Substitutions in a minibinder against a bacterial transcriptional regulator

The target is a bacterial transcriptional regulator, possibly a single domain of it: METASGTAESPDPVPALAREIFTGVAGKWALLILETLADRTLRFSELKRQVPGISHKMLAQTLRALERDAVVHRTVHPTVPPSVEYRLTEAGRELRGTVFGLCAWTRRHYAEIEAARRRSG

The starting minibinder is: PSDSELSDSFFDEQLGKLKGFTPADKAEARRLFRQYKRENPEEDPFTSAMAMLTYAIIRKAMRRQ

Predicted structure:
């Protein structure tokens, strides 16, 4: 078993793919986009307005990566001009839930530690 | 508890919230996570937990295809 973690038999390409997807999702801008999208469907300009400091280029690049990895779904409506909307896929919602779960879990543990330190200090 | 031990607790909690996993699937995901941490000791264990939760989510999604 060469470089893949976790497989007992033949190399499974999915762990390498999953690490690449997580690396992309763990980026600052990707995490903010996941949080901003949540359960909503938003246009590019709406996303840009709600993710402070992101450039047009960075938003476009990040959305392309998230779409490529099936974390975000891009819908093109055949209007004139065409309208484009973004939403999380089911996997994207699960990943967002996992990221939010880390934040919530961390707050629970830090609050307990801080409370104990304040009593002893 | 160490960050690595806390990451185990975090991983189990999040894994328990994911739908469509049998007990055997969850057991394997835990083994793979712990193996991944051993193979990547320089990586933050919460980063490793997130990577391996991502792996579990994607693997499930690919099987439903």
């Amino acid at each position: 078993m060469e470089t893949a973690s976790g497989t007992a038999e033949s190399p499974d390409p999915v762990p390498a793919l999953a690490r690449e997807i997580f690396t992309g999702v763990a980026g600052k801008w990707a995490l903010l986009i996941l949080e901003t999208l949540a359960d909503r469907t938003l246009r590019f300009s709406e996303l840009k307005r709600q993710v402070p400091g992101i450039s047009h280029k960075m938003l476009a690049q990040t959305l392309r990566a998230l779409e490529r990895d099936a974390v975000v779904h891009r819908t093109v409506h055949p209007t004139v001009p065409p309208s484009v909307e973004y939403r999380l896929t089911e996997a994207g919602r699960e990943l967002r839930g996992t990221v939010f779960g880390l934040c919530a879990w961390t707050r629970r543990h830090y609050a307990e530690i801080e409370a104990a330190r304040r009593r002893s200090g | 508890p160490s960050d690595s031990e806390l990451s185990d607790s975090f991983f189990d909690e999040q894994l328990g919230k994911l739908k469509g996993f049998t007990p055997a699937d969850k057991a394997e995901a835990r083994r793979l996570f712990r193996q991944y941490k051993r193979e990547n000791p320089e990586e933050d264990p919460f980063t490793s937990a997130m990577a391996m939760l991502t792996y579990a989510i994607i693997r499930k999604a690919m099987r439903r295809q």

All structures and binding effects described here are computational predictions, not measurements.

Q: What happens with leucine in place of Asp3, in the binder's first helix?

A: This variant is predicted to bind far better than the start. Aspartate makes no lasting contact with the target, whereas leucine rests against target Ala116 and Arg117. Alanine's methyl group and arginine's carbon chain probably offer a surface suited to a nonpolar partner. The variant becomes the running best, and Leu3 is carried forward.

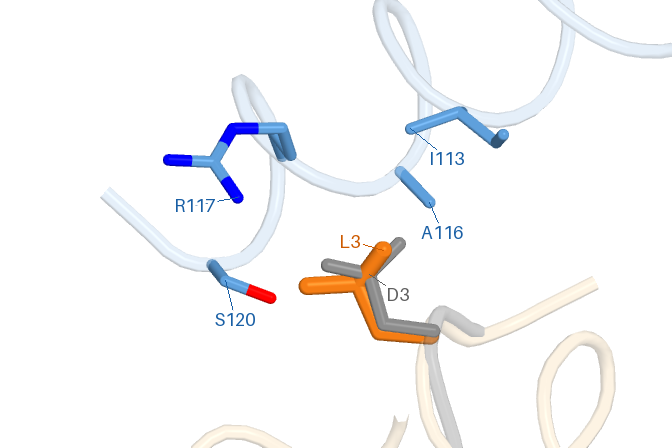
Leucine (orange) in place of Asp3 (gray), with target Ile113, Ala116, Arg117 and Ser120 in blue. These views use one predicted model apiece and draw its polar contacts as dashes; the discussion ignores those that don't recur across predictions.

Q: How does the binder fare with valine in place of Thr54, in its third helix?

A: The predicted effect is strongly negative, so Thr54 stays. Both side chains lie against target Ala18, Ile21, Phe22 and Leu95, although the binder's neighboring Tyr55 loses contact with target Pro15. The contacts hardly explain so large a drop. Valine is about threonine's size but has a methyl for its hydroxyl, which suggests that the hydroxyl or the exact fit matters.

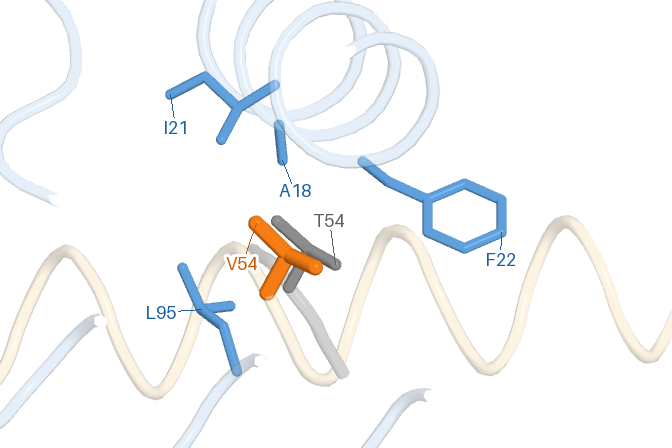
Valine in place of Thr54, with target Ala18, Ile21, Phe22 and Leu95.

Q: What is the effect of glutamate in place of Pro1, at the binder's amino terminus?

A: Predicted binding is essentially unchanged. The hydrogen bond to target Arg119 survives, presumably because it uses the backbone. Glutamate brings a negative charge near target Glu112, at no evident cost. The running best keeps Pro1.

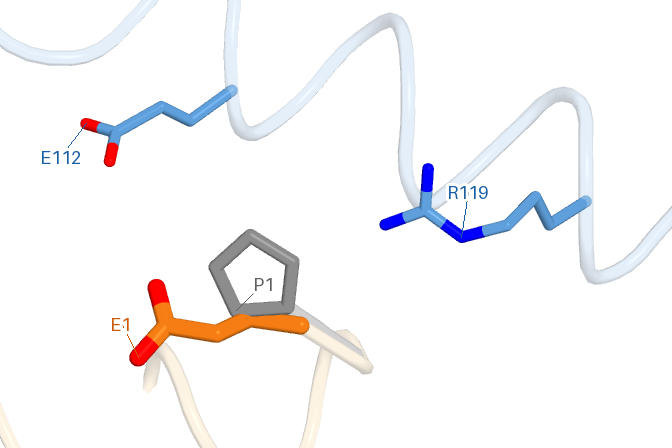
Glutamate in place of Pro1, with target Glu112 and Arg119.

Q: What follows from alanine in place of Tyr55, in the binder's third helix?

A: The variant is predicted to bind better. Tyrosine hydrogen-bonds to target Asp12 and lies against Val14 and Pro15, while alanine only grazes target Val14 and Ala18. However, the binder's Arg59 gains a salt bridge with target Asp12. Removing the bulky ring may make room for that pairing. Ala55 joins Leu3 in the running best.

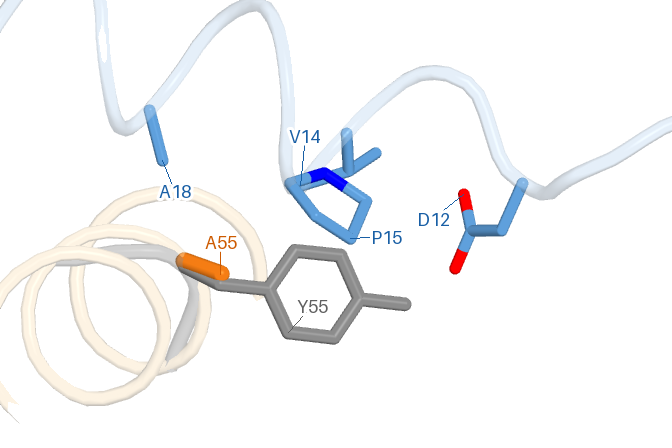
Alanine in place of Tyr55, with target Asp12, Val14, Pro15 and Ala18.

Q: How does glutamate in place of Tyr36, in the binder's second helix, compare with the running best?

A: The predicted effect is neutral. Tyrosine's contact with target Pro15 and hydrogen bond to target Arg19 give way to a salt bridge with that arginine. The binder's Ile58 also picks up target Val14 and Leu17. Gains and losses may roughly cancel, and Tyr36 is retained.

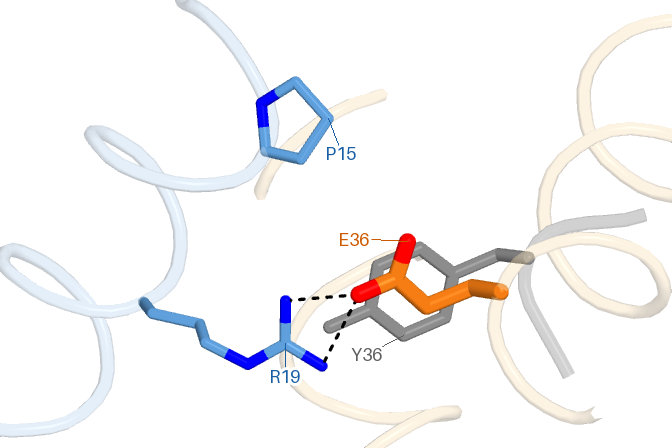
Glutamate in place of Tyr36, with target Pro15 and Arg19.

Q: What happens with leucine in place of Ile57, in the binder's third helix?

A: This variant is predicted to bind worse, so Ile57 remains. Isoleucine meets target Ala91, Glu94 and Leu95, but leucine misses Ala91. The binder's Tyr36 also loses its hydrogen bond to target Arg19, although its Ile58 gains target Val14 and Leu17. The two isomers differ in branching, and isoleucine's shape seems to suit this patch more closely.

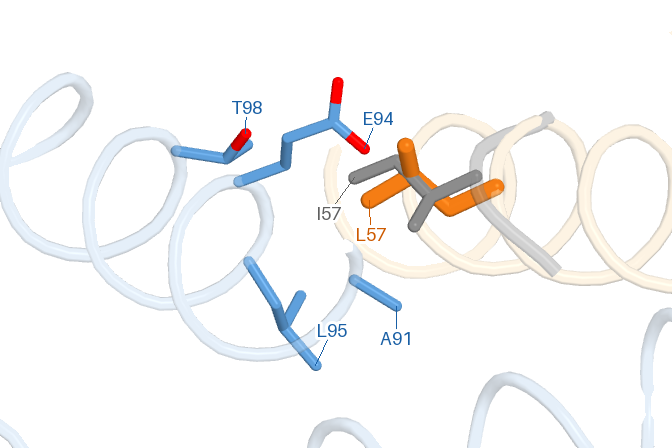
Leucine in place of Ile57, with target Ala91, Glu94, Leu95 and Thr98.

Q: What does arginine in place of Leu6 do in the binder's first helix?

A: Its predicted effect is negative. Leucine nestles against target Trp105, Glu112 and Ile113, of which arginine keeps only Trp105. The binder's Pro1 also loses its hydrogen bond to target Arg119, and its Leu3 leaves target Ala116 and Arg117. A long, charged side chain apparently unsettles this whole end of the helix. Leu6 stays.

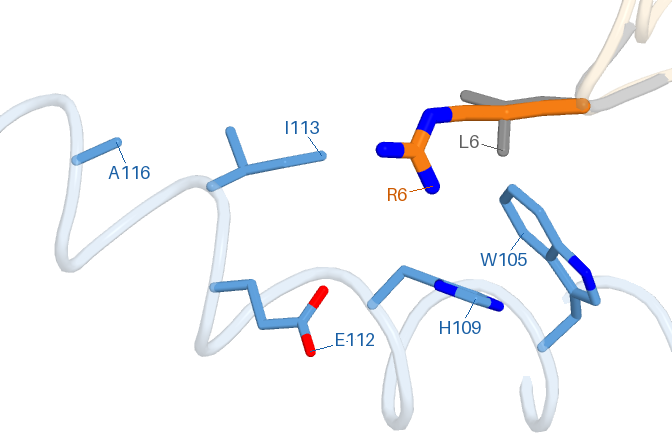
Arginine in place of Leu6, with target Trp105, His109, Glu112, Ile113 and Ala116.

Q: How does the binder fare with isoleucine in place of Phe10, also in its first helix?

A: It is predicted to bind worse, and Phe10 is kept. Either residue contacts target Leu102 and Trp105, but the binder's Glu13 loses its hydrogen bond to that tryptophan. Being hydrophobic seems insufficient here: a broad aromatic ring may fit against the tryptophan in a way that a smaller side chain cannot.

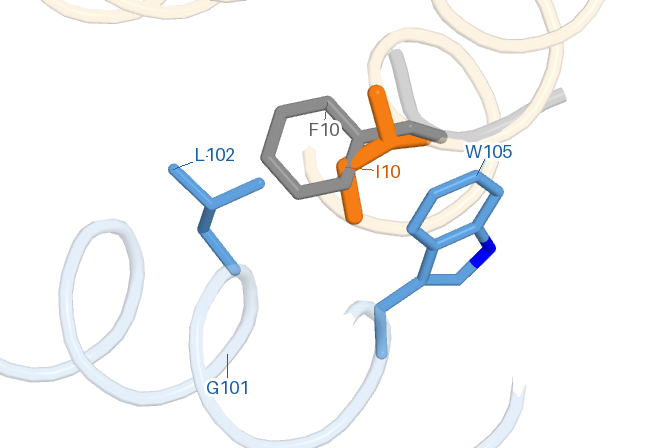
Isoleucine in place of Phe10, with target Gly101, Leu102 and Trp105.

Q: What is the effect of isoleucine in place of Ala51, in the binder's third helix?

A: The predicted effect is positive. Alanine scarcely reaches target Ala18 and Arg19, whereas isoleucine settles against both, and the binder's Ile58 gains contact with target Leu17. The larger nonpolar side chain probably fills space that alanine leaves empty. The running best now carries Leu3, Ile51 and Ala55.

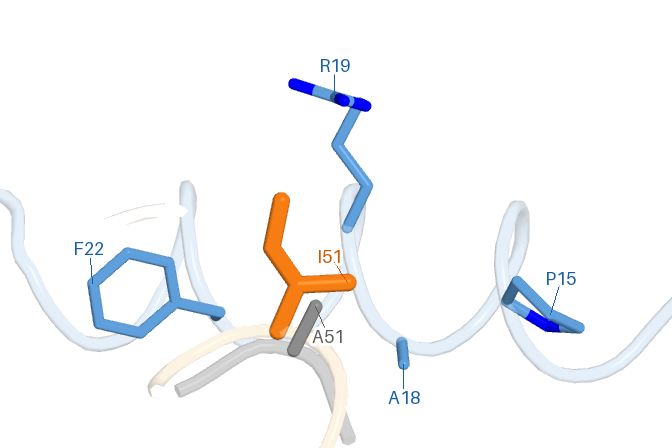
Isoleucine in place of Ala51, with target Pro15, Ala18, Arg19 and Phe22.

Q: What follows from leucine in place of Asp44, in the loop before the binder's third helix?

A: The variant is predicted to bind about as well as the running best. Aspartate only brushes target Arg117, and leucine finds no consistent partner, so there seems little to lose or gain. Asp44 stays.

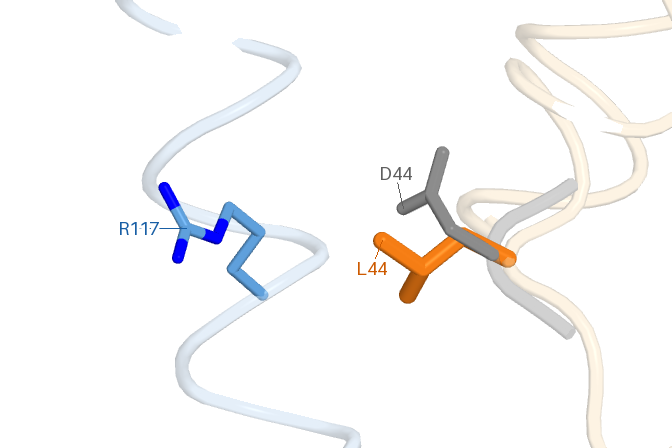
Leucine in place of Asp44, with target Arg117.

Q: What happens with tyrosine in place of Gln14, in the binder's first helix?

A: Predicted binding hardly moves. Tyrosine keeps glutamine's contact with target Gly101, adds a hydrogen bond to that glycine's backbone and leans on target Trp105. The contacts do not explain why these additions bring no benefit. The running best retains Gln14.

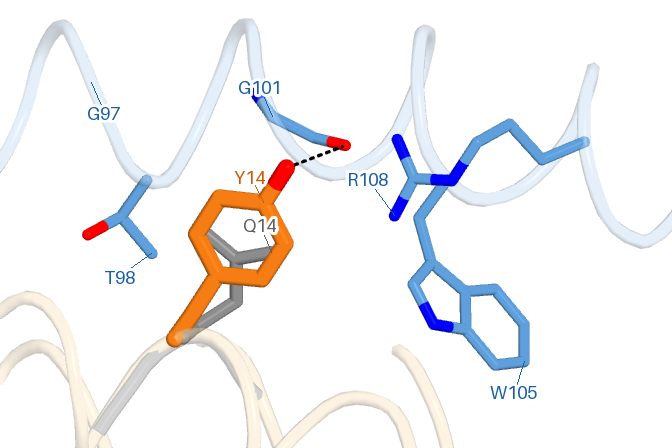
Tyrosine in place of Gln14, with target Gly97, Thr98, Gly101, Trp105 and Arg108.

Q: What does lysine in place of Glu43 do in the loop before the binder's third helix?

A: The charge reversal has a neutral predicted effect. Target Arg19 loses both its salt bridge with the binder's Glu43 and its hydrogen bond with the binder's Tyr36. These polar links may contribute little overall, as is common where water competes for the same groups. The substitution is not carried forward.

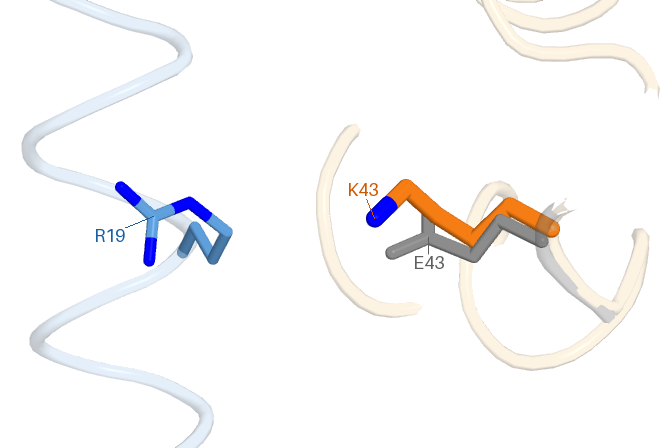
Lysine in place of Glu43, with target Arg19.

Q: How does valine in place of Leu18, in the loop after the binder's first helix, compare with the running best?

A: The two are predicted to bind similarly. Valine touches target Glu94 as leucine does, so the shorter side chain appears sufficient. The binder's Lys17 comes near the likewise positive target Arg108 without an apparent penalty. Leu18 remains.

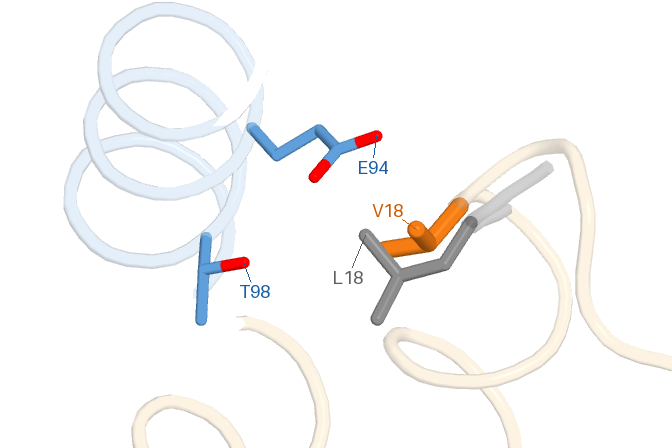
Valine in place of Leu18, with target Glu94 and Thr98.

Q: What is the effect of methionine in place of Arg64, near the end of the binder's third helix?

A: No appreciable change in binding is predicted. Arginine forms a salt bridge with target Glu90, while methionine has no stable contact with the target. That charge pair therefore seems dispensable, though the running best keeps Arg64.

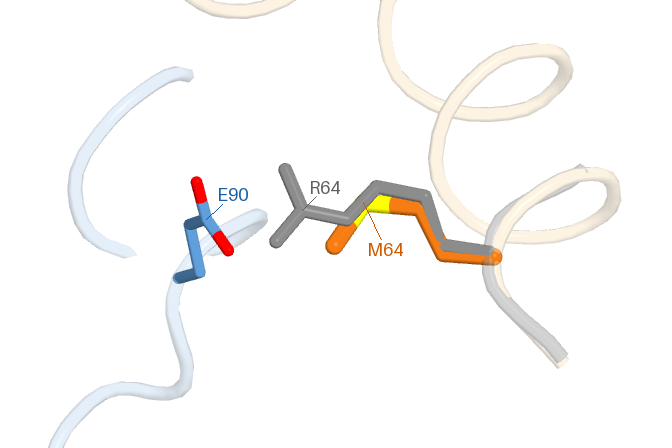
Methionine in place of Arg64, with target Glu90.

Q: What follows from aspartate in place of Phe10, in the binder's first helix?

A: This variant is predicted to bind worse. Aspartate still touches target Trp105 but loses target Leu102, and a short, charged group is probably a poor match for these nonpolar neighbors. Together with the isoleucine variant, this points to a preference for a large ring. Phe10 stays.

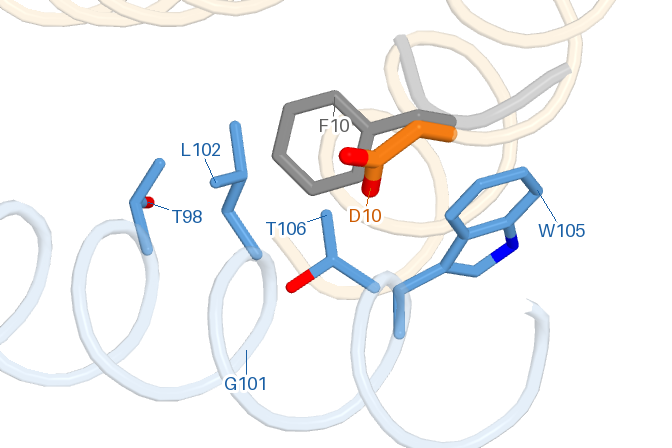
Aspartate in place of Phe10, with target Thr98, Gly101, Leu102, Trp105 and Thr106.

Q: How does the binder fare with methionine in place of Thr54, in its third helix?

A: It is predicted to bind far worse, and Thr54 is kept. Methionine preserves the contacts with target Ile21, Phe22 and Leu95 but loses Ala18. Since both similarly sized valine and longer methionine do badly, the site may need threonine's combination of compact shape and hydroxyl group, although no hydrogen bond from it to the target appears.

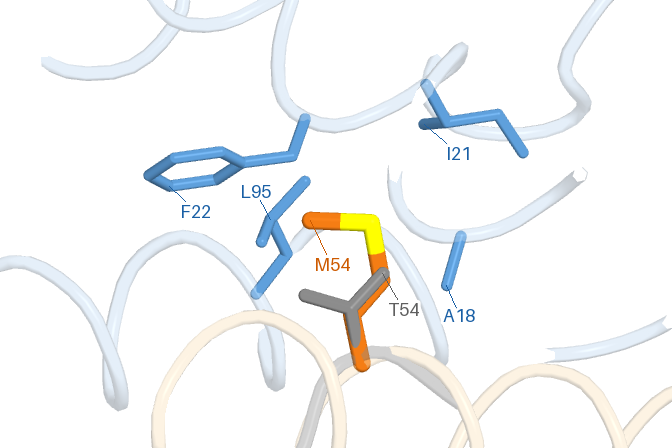
Methionine in place of Thr54, with target Ala18, Ile21, Phe22 and Leu95.

Q: What happens with valine in place of Tyr36, in the binder's second helix?

A: The predicted effect is negligible. Valine gives up tyrosine's contact with target Pro15 and its hydrogen bond to target Arg19, and forms nothing lasting in return. Glutamate is also tolerated here, so this position probably contributes little. The running best is unchanged.

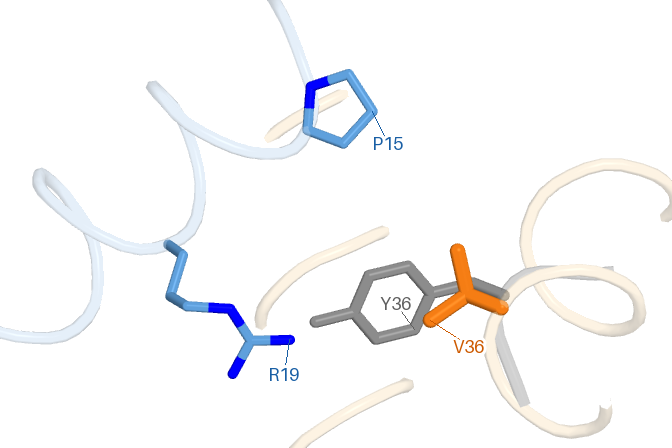
Valine in place of Tyr36, with target Pro15 and Arg19.

The best design overall has leucine in place of Asp3, isoleucine in place of Ala51 and alanine in place of Tyr55. It is predicted to bind far better than the start, with a confidently modelled interface. Its sequence is: PSLSELSDSFFDEQLGKLKGFTPADKAEARRLFRQYKRENPEEDPFTSAMIMLTAAIIRKAMRRQ

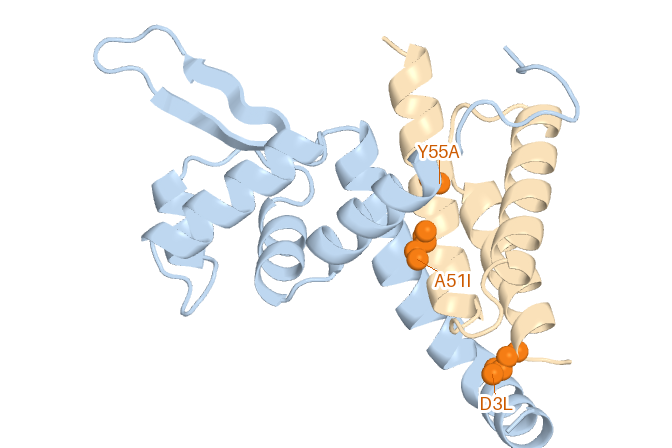
The whole final complex, with the target in pale blue, the binder in pale orange and the substituted side chains Leu3, Ile51 and Ala55 as orange spheres.

Against this target, the predictions favor closely fitted, mostly nonpolar side chains on the binder's first and third helices. On the first, they favor Leu3 against target Ala116 and Arg117, Leu6 against target Trp105, Glu112 and Ile113, and the aromatic Phe10 against target Leu102 and Trp105.

On the third, they favor Ile51 against target Ala18 and Arg19, Ile57 against target Ala91, Glu94 and Leu95, and especially Thr54 among target Ala18, Ile21, Phe22 and Leu95. A small residue is preferred at binder position 55, perhaps because it lets Arg59 pair with target Asp12. The binder's Phe46, Met50, Leu53 and Ile58 also line the modelled interface, but no variant tests them.

The substitutions tried at binder positions 1, 14, 18, 36, 43, 44 and 64 make little predicted difference, even when they add or remove a hydrogen bond or salt bridge. What the predictions disfavor in the binder is aspartate at 3 or 10, arginine at 6, a bulky tyrosine at 55, methionine at 54, and seemingly conservative swaps at the fitted positions: isoleucine at 10, valine at 54 and leucine at 57.